# Side-chain substitutions in a nanobody against a Streptomyces methyltransferase

The target was a class I SAM-dependent methyltransferase from Streptomyces, possibly a single domain of the full protein. The site examined here spanned helices, strands and loops, with a mix of hydrophobic and charged side chains.

Target sequence: MALGGITKQATGFLARAYDSLSRPLHPSVAELIGRNIRSADGPWLEPFNGQHARQRMFRSLVGAVRPAALFESGSYRGASTRFLWHVSGKPVYTAEKNPNFARYVAREFRHVPEVKVLNHDSRDALQLLHSGGHIASSEPFLCYLDAHWNADIPLRDEVAFVLRNWPLSVIVIDDFKVPDDDGYGFDVYGRTELSLAYLGQAVGDSDILWPSCPARAETGYRRGCVVLASPKLAAIVGELPELRRIPGLTVTG

Starting nanobody: EVQLVESGGGLVQPGGSLRLSCAASRFSVSTAYMYWVRQAPGKGLEWVSEIERDGGDTKYPDSVKGRFTISRDNAKNTLYLQMNSLRPEDTAVYYCAAKIGLWYSADGDYYKNYRGQGTLVTVSS

Co-folded model of the target and the binder:
């Protein structure tokens, strides 16, 4: 039976089994399985959970920041990777811990040298990119952080590392609590909400910005996000119509 | 910074055993080709053992095969070399090494090699 004929139930089982694999499959097999899982998941695999206002926000960020490189944590099946490359035309370093997703994405981008797929934990990927000088600290750097784990949440470490080592950086974190708009969903891992309270001191001196689009006007799965802009980019980013500040907000709540 | 820190070297009599350890940081030992090399006094570097990514296959040159065993503990992010039936010619500085694949790209895969500072093993009566 061809994988294109697999039922939604069977595809769901394969997706869970595929996601849990620690050993690489042959790239052609991984691509075929990943392609069929993508079609079964619907808009979940579209760029930024199918949120059109979010996509406009990213286009505006790329245009204003003019990054020399982009980093993505959590390639998964490559939908946001493709979007980031299309809007920027710049190197996209995408970290994917699962070797089968990493091979799938590498094959998807086998003709696109700007996309570089790191089969590493996202924290290790950032360290390797920094220590190797592959992303100059003097250049603008845009990070999209979407690698979430139930038991090991990498975000605080990632944010702190990026802000410390790239003074011209902007960080976008998805599935994040928007404090004044409960129409946006967000992730909870155990008792930990993905929120400013979670990030705490890791935000440093960054400017903290939120989607201007209210959840009820957004498309797709309506997941919240936050944008952290380094001080040197805060003015440029803060003037974007897709972003807003929440007055008086502190990292504790 | 990627770091590899060896320990467990020392003085041992011929026929004895030692276990070397290599603590790795800033990458996972499971995603790299990990290996041991050694340098005897006045000699060049000699490959001693290798373990493939994902903990599968191990390889050894004839000079140590059957006496040395490479292994790793992914939870502790540590590589080991068990050395048995040691001989005076095994006297060397032993280095832990890693070949880390940084990324896959249409321009080709990019790898970087790392080596620790070494630990001295002396096999002498």
């Amino acid at each position: 039976m061809a994988l294109g004929g697999i039922t939604k139930q069977a595809t769901g089982f394969l997706a869970r089994a595929y996601d849990s694999l620690s050993r690489p499959l042959h790239p052609s097999v991984a691509e075929l399985i990943g392609r069929n899982i993508r079609s079964a998941d619907g808009p979940w695999l579209e760029p930024f959970n199918g949120q059109h206002a979010r996509q406009r926000m990213f286009r505006s960020l790329v245009g204003a920041v003019r990054p020399a490189a982009l980093f993505e944590s959590g390639s998964y099946r490559g939908a946001s990777t493709r979007f980031l490359w299309h809007v920027s035309g710049k190197p996209v370093y995408t970290a994917e811990k699962n070797p089968n997703f990493a091979r799938y994405v590498a094959r998807e981008f086998r003709h696109v040298p700007e996309v570089k797929v790191l089969n590493h934990d996202s924290r290790d990927a950032l360290q390797l990119l920094h220590s190797g000088g592959h992303i100059a600290s003097s250049e603008p750097f845009l990070c999209y952080l979407d690698a979430h784990w139930n038991a090991d949440i990498p975000l605080r470490d990632e944010v702190a590392f990026v802000l410390r080592n790239w003074p011209l950086s902007v960080i976008v974190i998805d599935d994040f609590k928007v404090p004044d708009d409960d129409g946006y969903g967000f992730d909870v891992y155990g008792r930990t909400e993905l929120s400013l309270a979670y990030l705490g001191q890791a935000v440093g001196d960054s400017d903290i910005l939120w989607p201007s689009c209210p959840a009820r006007a957004e498309t797709g799965y309506r997941r919240g996000c936050v944008v952290l802009a380094s001080p040197k980019l805060a003015a440029i980013v803060g003037e974007l119509p897709e972003l807003r500040r929440i007055p008086g907000l502190t990292v504790t709540g | 910074e990627v770091q590899l820190v060896e320990s467990g070297g020392g003085l041992v009599q011929p026929g004895g055993s030692l276990r070397l350890s290599c603590a790795a940081s800033r990458f996972s030992v499971s995603t790299a080709y990990m290996y041991w090399v050694r340098q005897a006094p006045g000699k060049g570097l000699e490959w001693v053992s290798e373990i493939e990514r994902d903990g599968g296959d191990t390889k050894y040159p004839d000079s140590v095969k059957g006496r040395f065993t490479i292994s790793r503990d992914n939870a502790k992010n540590t590589l080991y070399l068990q050395m048995n039936s040691l001989r005076p010619e095994d006297t060397a500085v032993y280095y832990c090494a890693a070949k880390i694949g940084l990324w896959y790209s249409a321009d080709g895969d990019y790898y970087k090699n790392y080596r620790g500072q070494g630990t001295l093993v002396t096999v002498s009566s």

Residues are numbered sequentially along each chain, without an antibody numbering scheme. All structures and substitution effects came from computational prediction, and none was measured.

## 1. G101L

G101L, in the binder's CDR3 loop, was predicted to strengthen binding greatly. The starting nanobody could not be placed reliably on the target, whereas this candidate could, with Leu101 forming a backbone hydrogen bond to target His120. Glycine has the same backbone groups, so leucine may have helped by restricting the loop's flexibility. This became the working design.

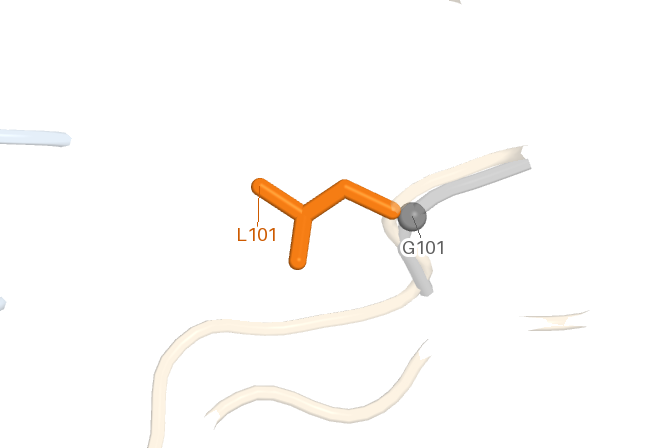
Close-up of G101L, with the old side chain gray and the new one orange; target residues, otherwise blue, are too distant to appear. Each close-up shows one of several predicted models, with close polar atoms joined by dashes; the description keeps to bonds found in a majority of the models.

## 2. A106T + Y110T

Predicted affinity was far lower with A106T + Y110T, and the pair was dropped. In CDR3, Ala106 had nestled against the target loop from Arg110 to Pro113, and Tyr110 had rested on target His134. The candidate had no dependable binding orientation. Branched threonine may have crowded the target loop, although the substitutions were not separated.

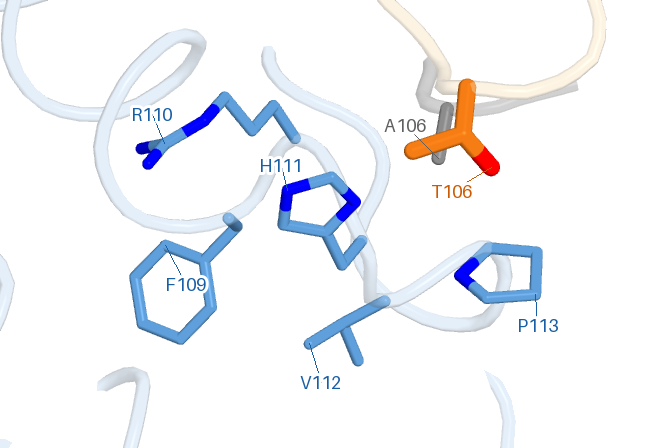
A106T beside target residues Phe109 through Pro113.

## 3. R26N + L102N

R26N + L102N was expected to reduce affinity sharply, so the working design stood. Arg26 in CDR1 had lain against target Gln127, while Leu102 in CDR3 had made a backbone hydrogen bond to target His120. With the asparagines, the nanobody's placement became uncertain. A backbone bond does not require leucine, so that contact offered little explanation.

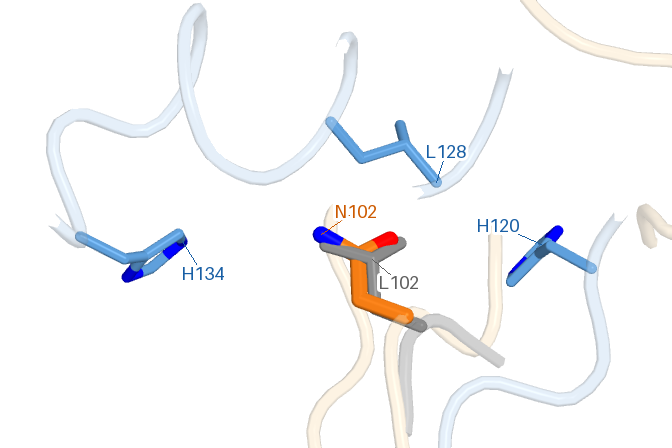
L102N with target His120, Leu128 and His134.

## 4. R26P + K112G

R26P + K112G left predicted affinity about the same and was not kept. Binder Pro26 met target Gln127 as arginine had, and Gly112 in CDR3 gave up only a glancing contact with target Gly132. Other contacts also disappeared, including the backbone bond from binder Leu102 to target His120. Neither positive side chain appeared essential in this background.

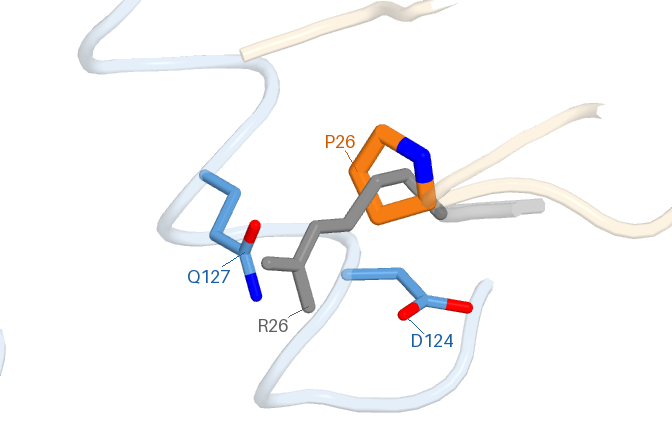
R26P near target Asp124 and Gln127.

## 5. A106L

A106L was predicted to destabilize the complex severely and was discarded. Alanine's methyl group had fitted against target Arg110, His111, Val112 and Pro113, but leucine yielded no reliable arrangement. This single substitution suggested that the loop left room for only a small side chain, consistent with the threonine candidate.

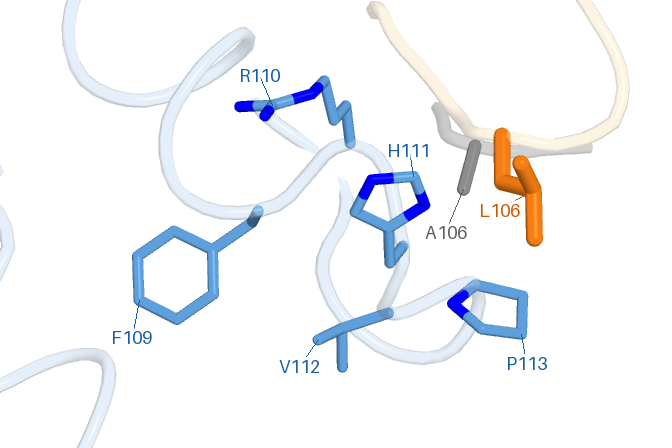
A106L alongside the target stretch from Phe109 to Pro113.

## 6. I100H

With I100H, predicted affinity decreased steeply, and isoleucine stayed. Ile100 in CDR3 had only grazed target His120, yet the candidate lacked a well-defined position on the target. So slight a contact did not explain the loss. Isoleucine may have supported the shape of CDR3 in a way that a polar ring could not.

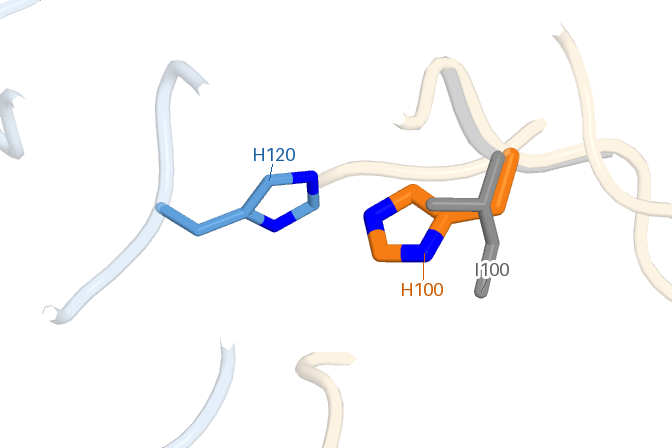
I100H next to target His120.

## 7. Y110V

Y110V made little difference to predicted affinity, and the working design was unchanged. Valine lost tyrosine's contact with target His134. Elsewhere, binder Trp103 gained contact with target Val117, and binder Leu102 lost its backbone bond to target His120. This tolerance pointed toward A106T as the likelier problem in candidate 2, though valine and threonine need not behave alike.

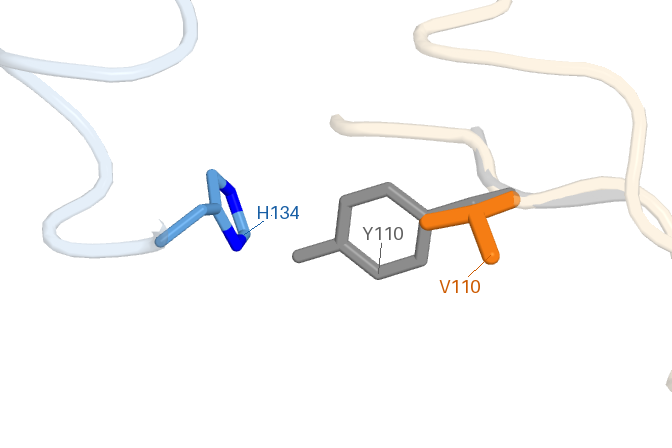
Y110V shown with target His134.

## 8. D54G + W103F

D54G + W103F was predicted to weaken binding and was set aside. Trp103 in CDR3 had covered target Tyr93, Lys116, Leu118, Leu129 and His134. Phenylalanine occupied the same patch but no longer reached Leu129, suggesting that the larger ring filled it better. However, Gly54 in CDR2 also lost aspartate's contact with target Pro24, so either substitution could have contributed.

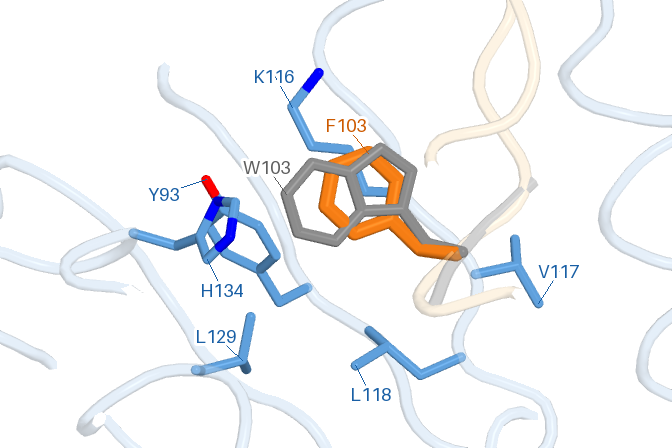
W103F among target Tyr93, Lys116, Val117, Leu118, Leu129 and His134.

## 9. W103D + A106Q

A large drop in predicted affinity followed W103D + A106Q, which was not carried forward. No trustworthy model of the complex emerged. Aspartate put a short, charged group where tryptophan had covered largely nonpolar surface, and glutamine added bulk where alanine had met the target loop. Both were plausible liabilities, but their shares were unresolved.

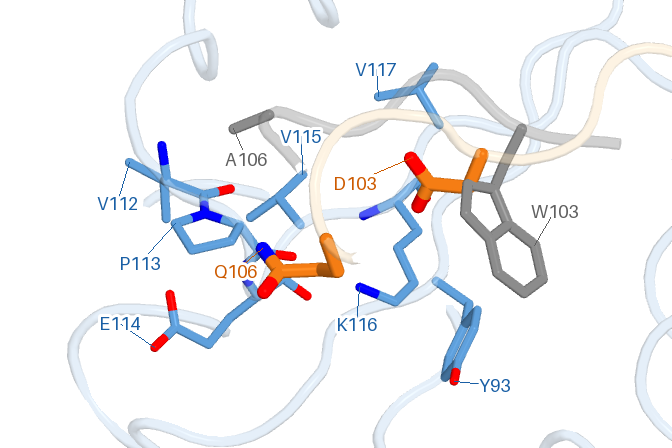
W103D + A106Q laid onto the earlier design's pose, with target Tyr93 and Val112 through Val117.

## 10. D57T + L102Y

D57T + L102Y was expected to enhance affinity and became the working design. Binder Tyr102 lay against target Leu128 and His134, replacing leucine's backbone bond to target His120. An aromatic ring suits both new neighbors. Position 57 in CDR2 made no persistent contact before or after, making tyrosine the likelier contributor, though it was not tested alone.

CDR1 contacts also changed: Arg26 gained a backbone hydrogen bond to target Ser131, Ser28 a hydrogen bond to target Asp124, and Thr31 contact with target His120. Some packing was lost, including that of binder Arg26 against target Gln127.

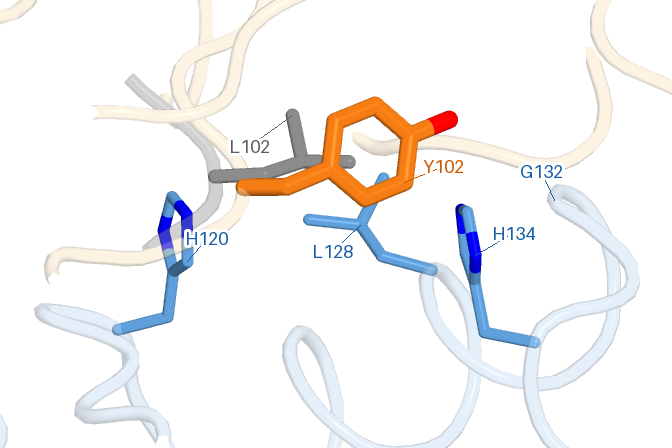
L102Y with target His120, Leu128, Gly132 and His134.

## 11. W103Y + Y104E

W103Y + Y104E was predicted to weaken binding drastically and was rejected. Binder Tyr104 had leaned on target Arg103, Ala106 and Asn119 while pairing backbone to backbone with target Val117. Replacing it and the neighboring tryptophan left the binding geometry unresolved. Glutamate might seem a natural partner for the target arginine, but any attraction apparently did not offset the lost aromatic surface.

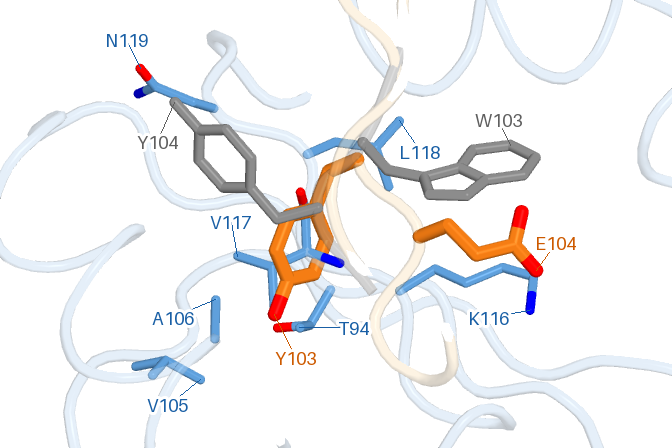
W103Y + Y104E superimposed on the earlier design's pose, with target residues including Ala106 and Lys116 through Asn119.

## 12. R53G + Y104A

Predicted affinity was much lower for R53G + Y104A, so neither substitution was kept. Binder Ala104 preserved the backbone bond to target Val117 but lost tyrosine's contacts with target Arg103, Ala106 and Asn119. Arg53 in CDR2 had only brushed target Asn119 and His120. The missing ring was the more obvious explanation, although glycine could also have loosened CDR2.

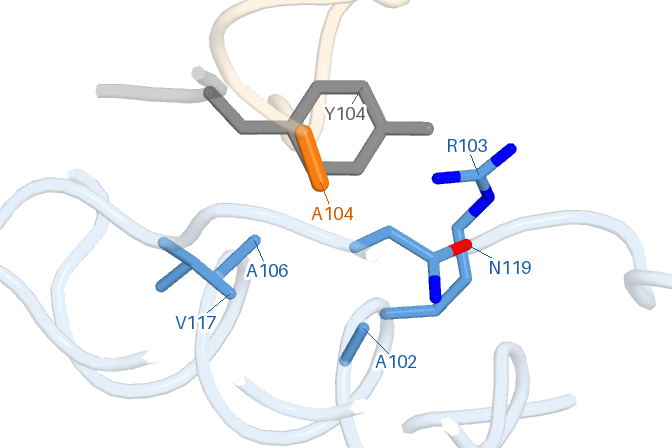
Y104A with target Ala102, Arg103, Ala106, Val117 and Asn119.

## 13. T31S

T31S had essentially no effect on predicted binding, and threonine was retained. The smaller serine only skimmed target His120 and Asp124, where threonine had sat more closely, while binder Tyr104 regained packing against target Val117. Threonine's extra methyl group seemed to contribute little overall.

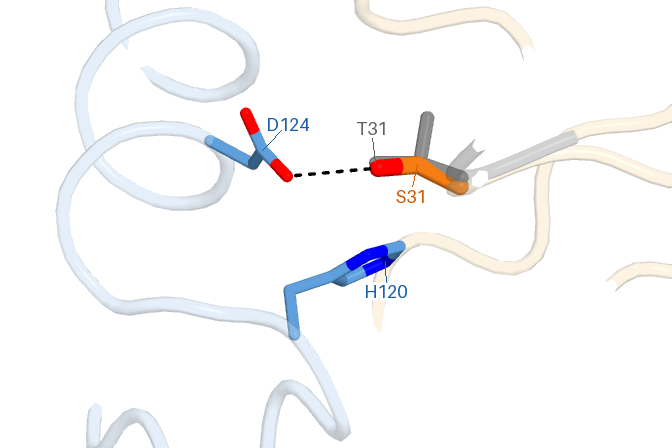
T31S beside target His120 and Asp124.

## 14. F27S + S28M

F27S + S28M was predicted to destabilize the complex greatly and was not adopted. In CDR1, Ser27 took over hydrogen bonding to target Asp124, and Met28 lay across target His120, Asp124 and Leu128. Meanwhile, binder Thr31 lost its packing and binder Arg26 its backbone bond to target Ser131. Binder Phe27 had scarcely met the target, so it may instead have supported the loop's shape. New contacts did not guarantee a net gain.

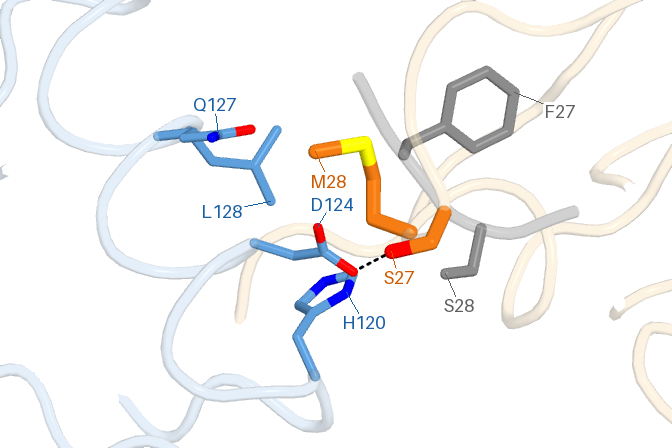
F27S + S28M, with the old binder laid onto the new pose, near target His120, Asp124, Gln127 and Leu128.

## 15. R53A + I100V

R53A + I100V was expected to reduce affinity, leaving the working design in place. Binder Ile100 now reached target Leu128, whereas the shorter valine merely grazed target His120. Binder Ala53 lost arginine's light contacts. In CDR1, Arg26 gained a salt bridge to target Asp124, but the hydrogen bonds from Arg26 and Ser28 to target Ser131 and Asp124 were lost. Reduced hydrophobic packing was one possible cause.

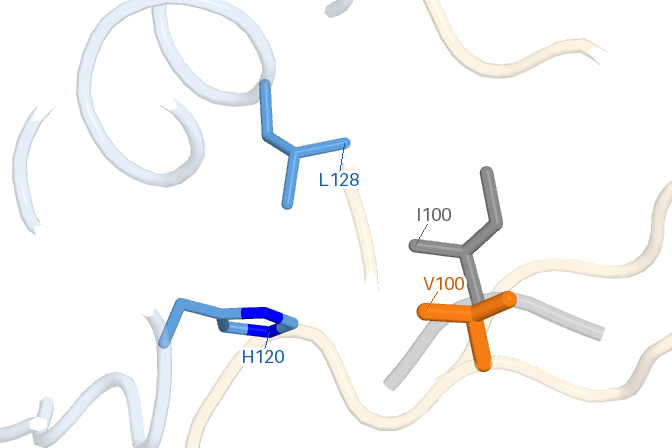
I100V near target His120 and Leu128.

## 16. S28R + T31I

Predicted affinity increased with S28R + T31I, and both were carried forward. Binder Arg28 replaced serine's hydrogen bond to target Asp124 with a salt bridge. Binder Ile31 kept threonine's contacts with target His120 and Asp124 and extended to Leu128. Charge pairing and added hydrophobic surface could each have helped, but neither was isolated.

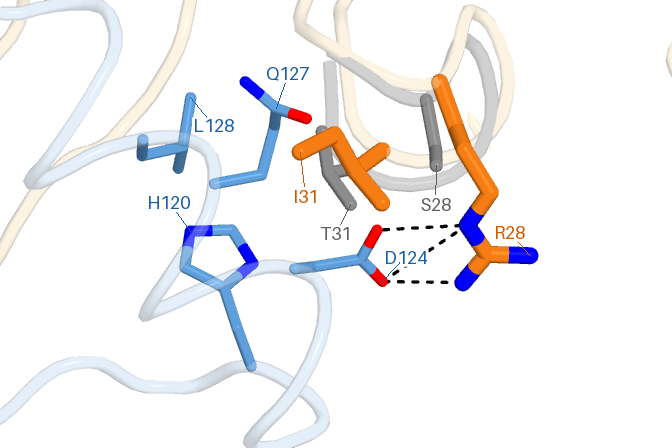
S28R + T31I with target His120, Asp124, Gln127 and Leu128.

## What the predictions favored

Candidate 16 was the best overall. It carried S28R + T31I + D57T + G101L + L102Y, with a confidently modelled interface and far higher predicted affinity than the start.

Final nanobody: EVQLVESGGGLVQPGGSLRLSCAASRFRVSIAYMYWVRQAPGKGLEWVSEIERDGGTTKYPDSVKGRFTISRDNAKNTLYLQMNSLRPEDTAVYYCAAKILYWYSADGDYYKNYRGQGTLVTVSS

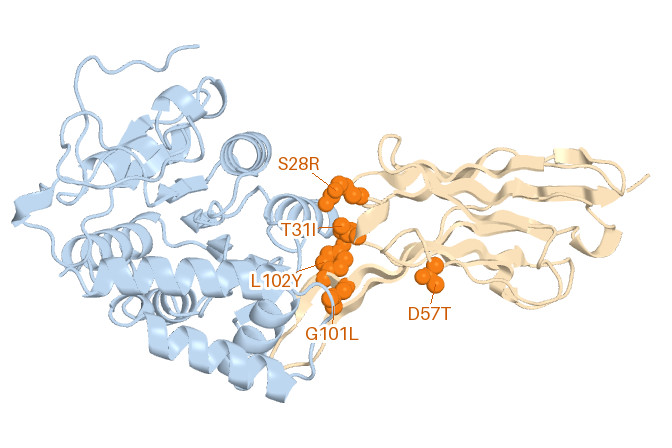
The final complex, with the target pale blue, the binder pale orange and side chains differing from the start as orange spheres.

The predictions favored an interface centered on aromatic residues in CDR3. Binder Tyr102 covered target Leu128 and His134, and the large Trp103 ring filled the patch around target Tyr93, Leu118 and Leu129. Binder Tyr104 lay against a target helix while bonding to the backbone of target Val117. Nearby, the preferred binder residues were hydrophobic isoleucine at 100, leucine over glycine at 101, and small alanine at 106. Binder Asp109 formed a salt bridge with target Arg103, though it was never varied.

In CDR1, the favored combination was a positive side chain at 28, facing target Asp124, and a hydrophobic one at 31, reaching target Leu128. Binder positions 26, 110 and 112 tolerated some substitutions.

The predictions argued against extra bulk at binder position 106 and histidine at 100. With less certainty, because the substitutions came in pairs, they also disfavored smaller or charged replacements for binder Trp103 and Tyr104, asparagine at 102, and loss of the ring at 27.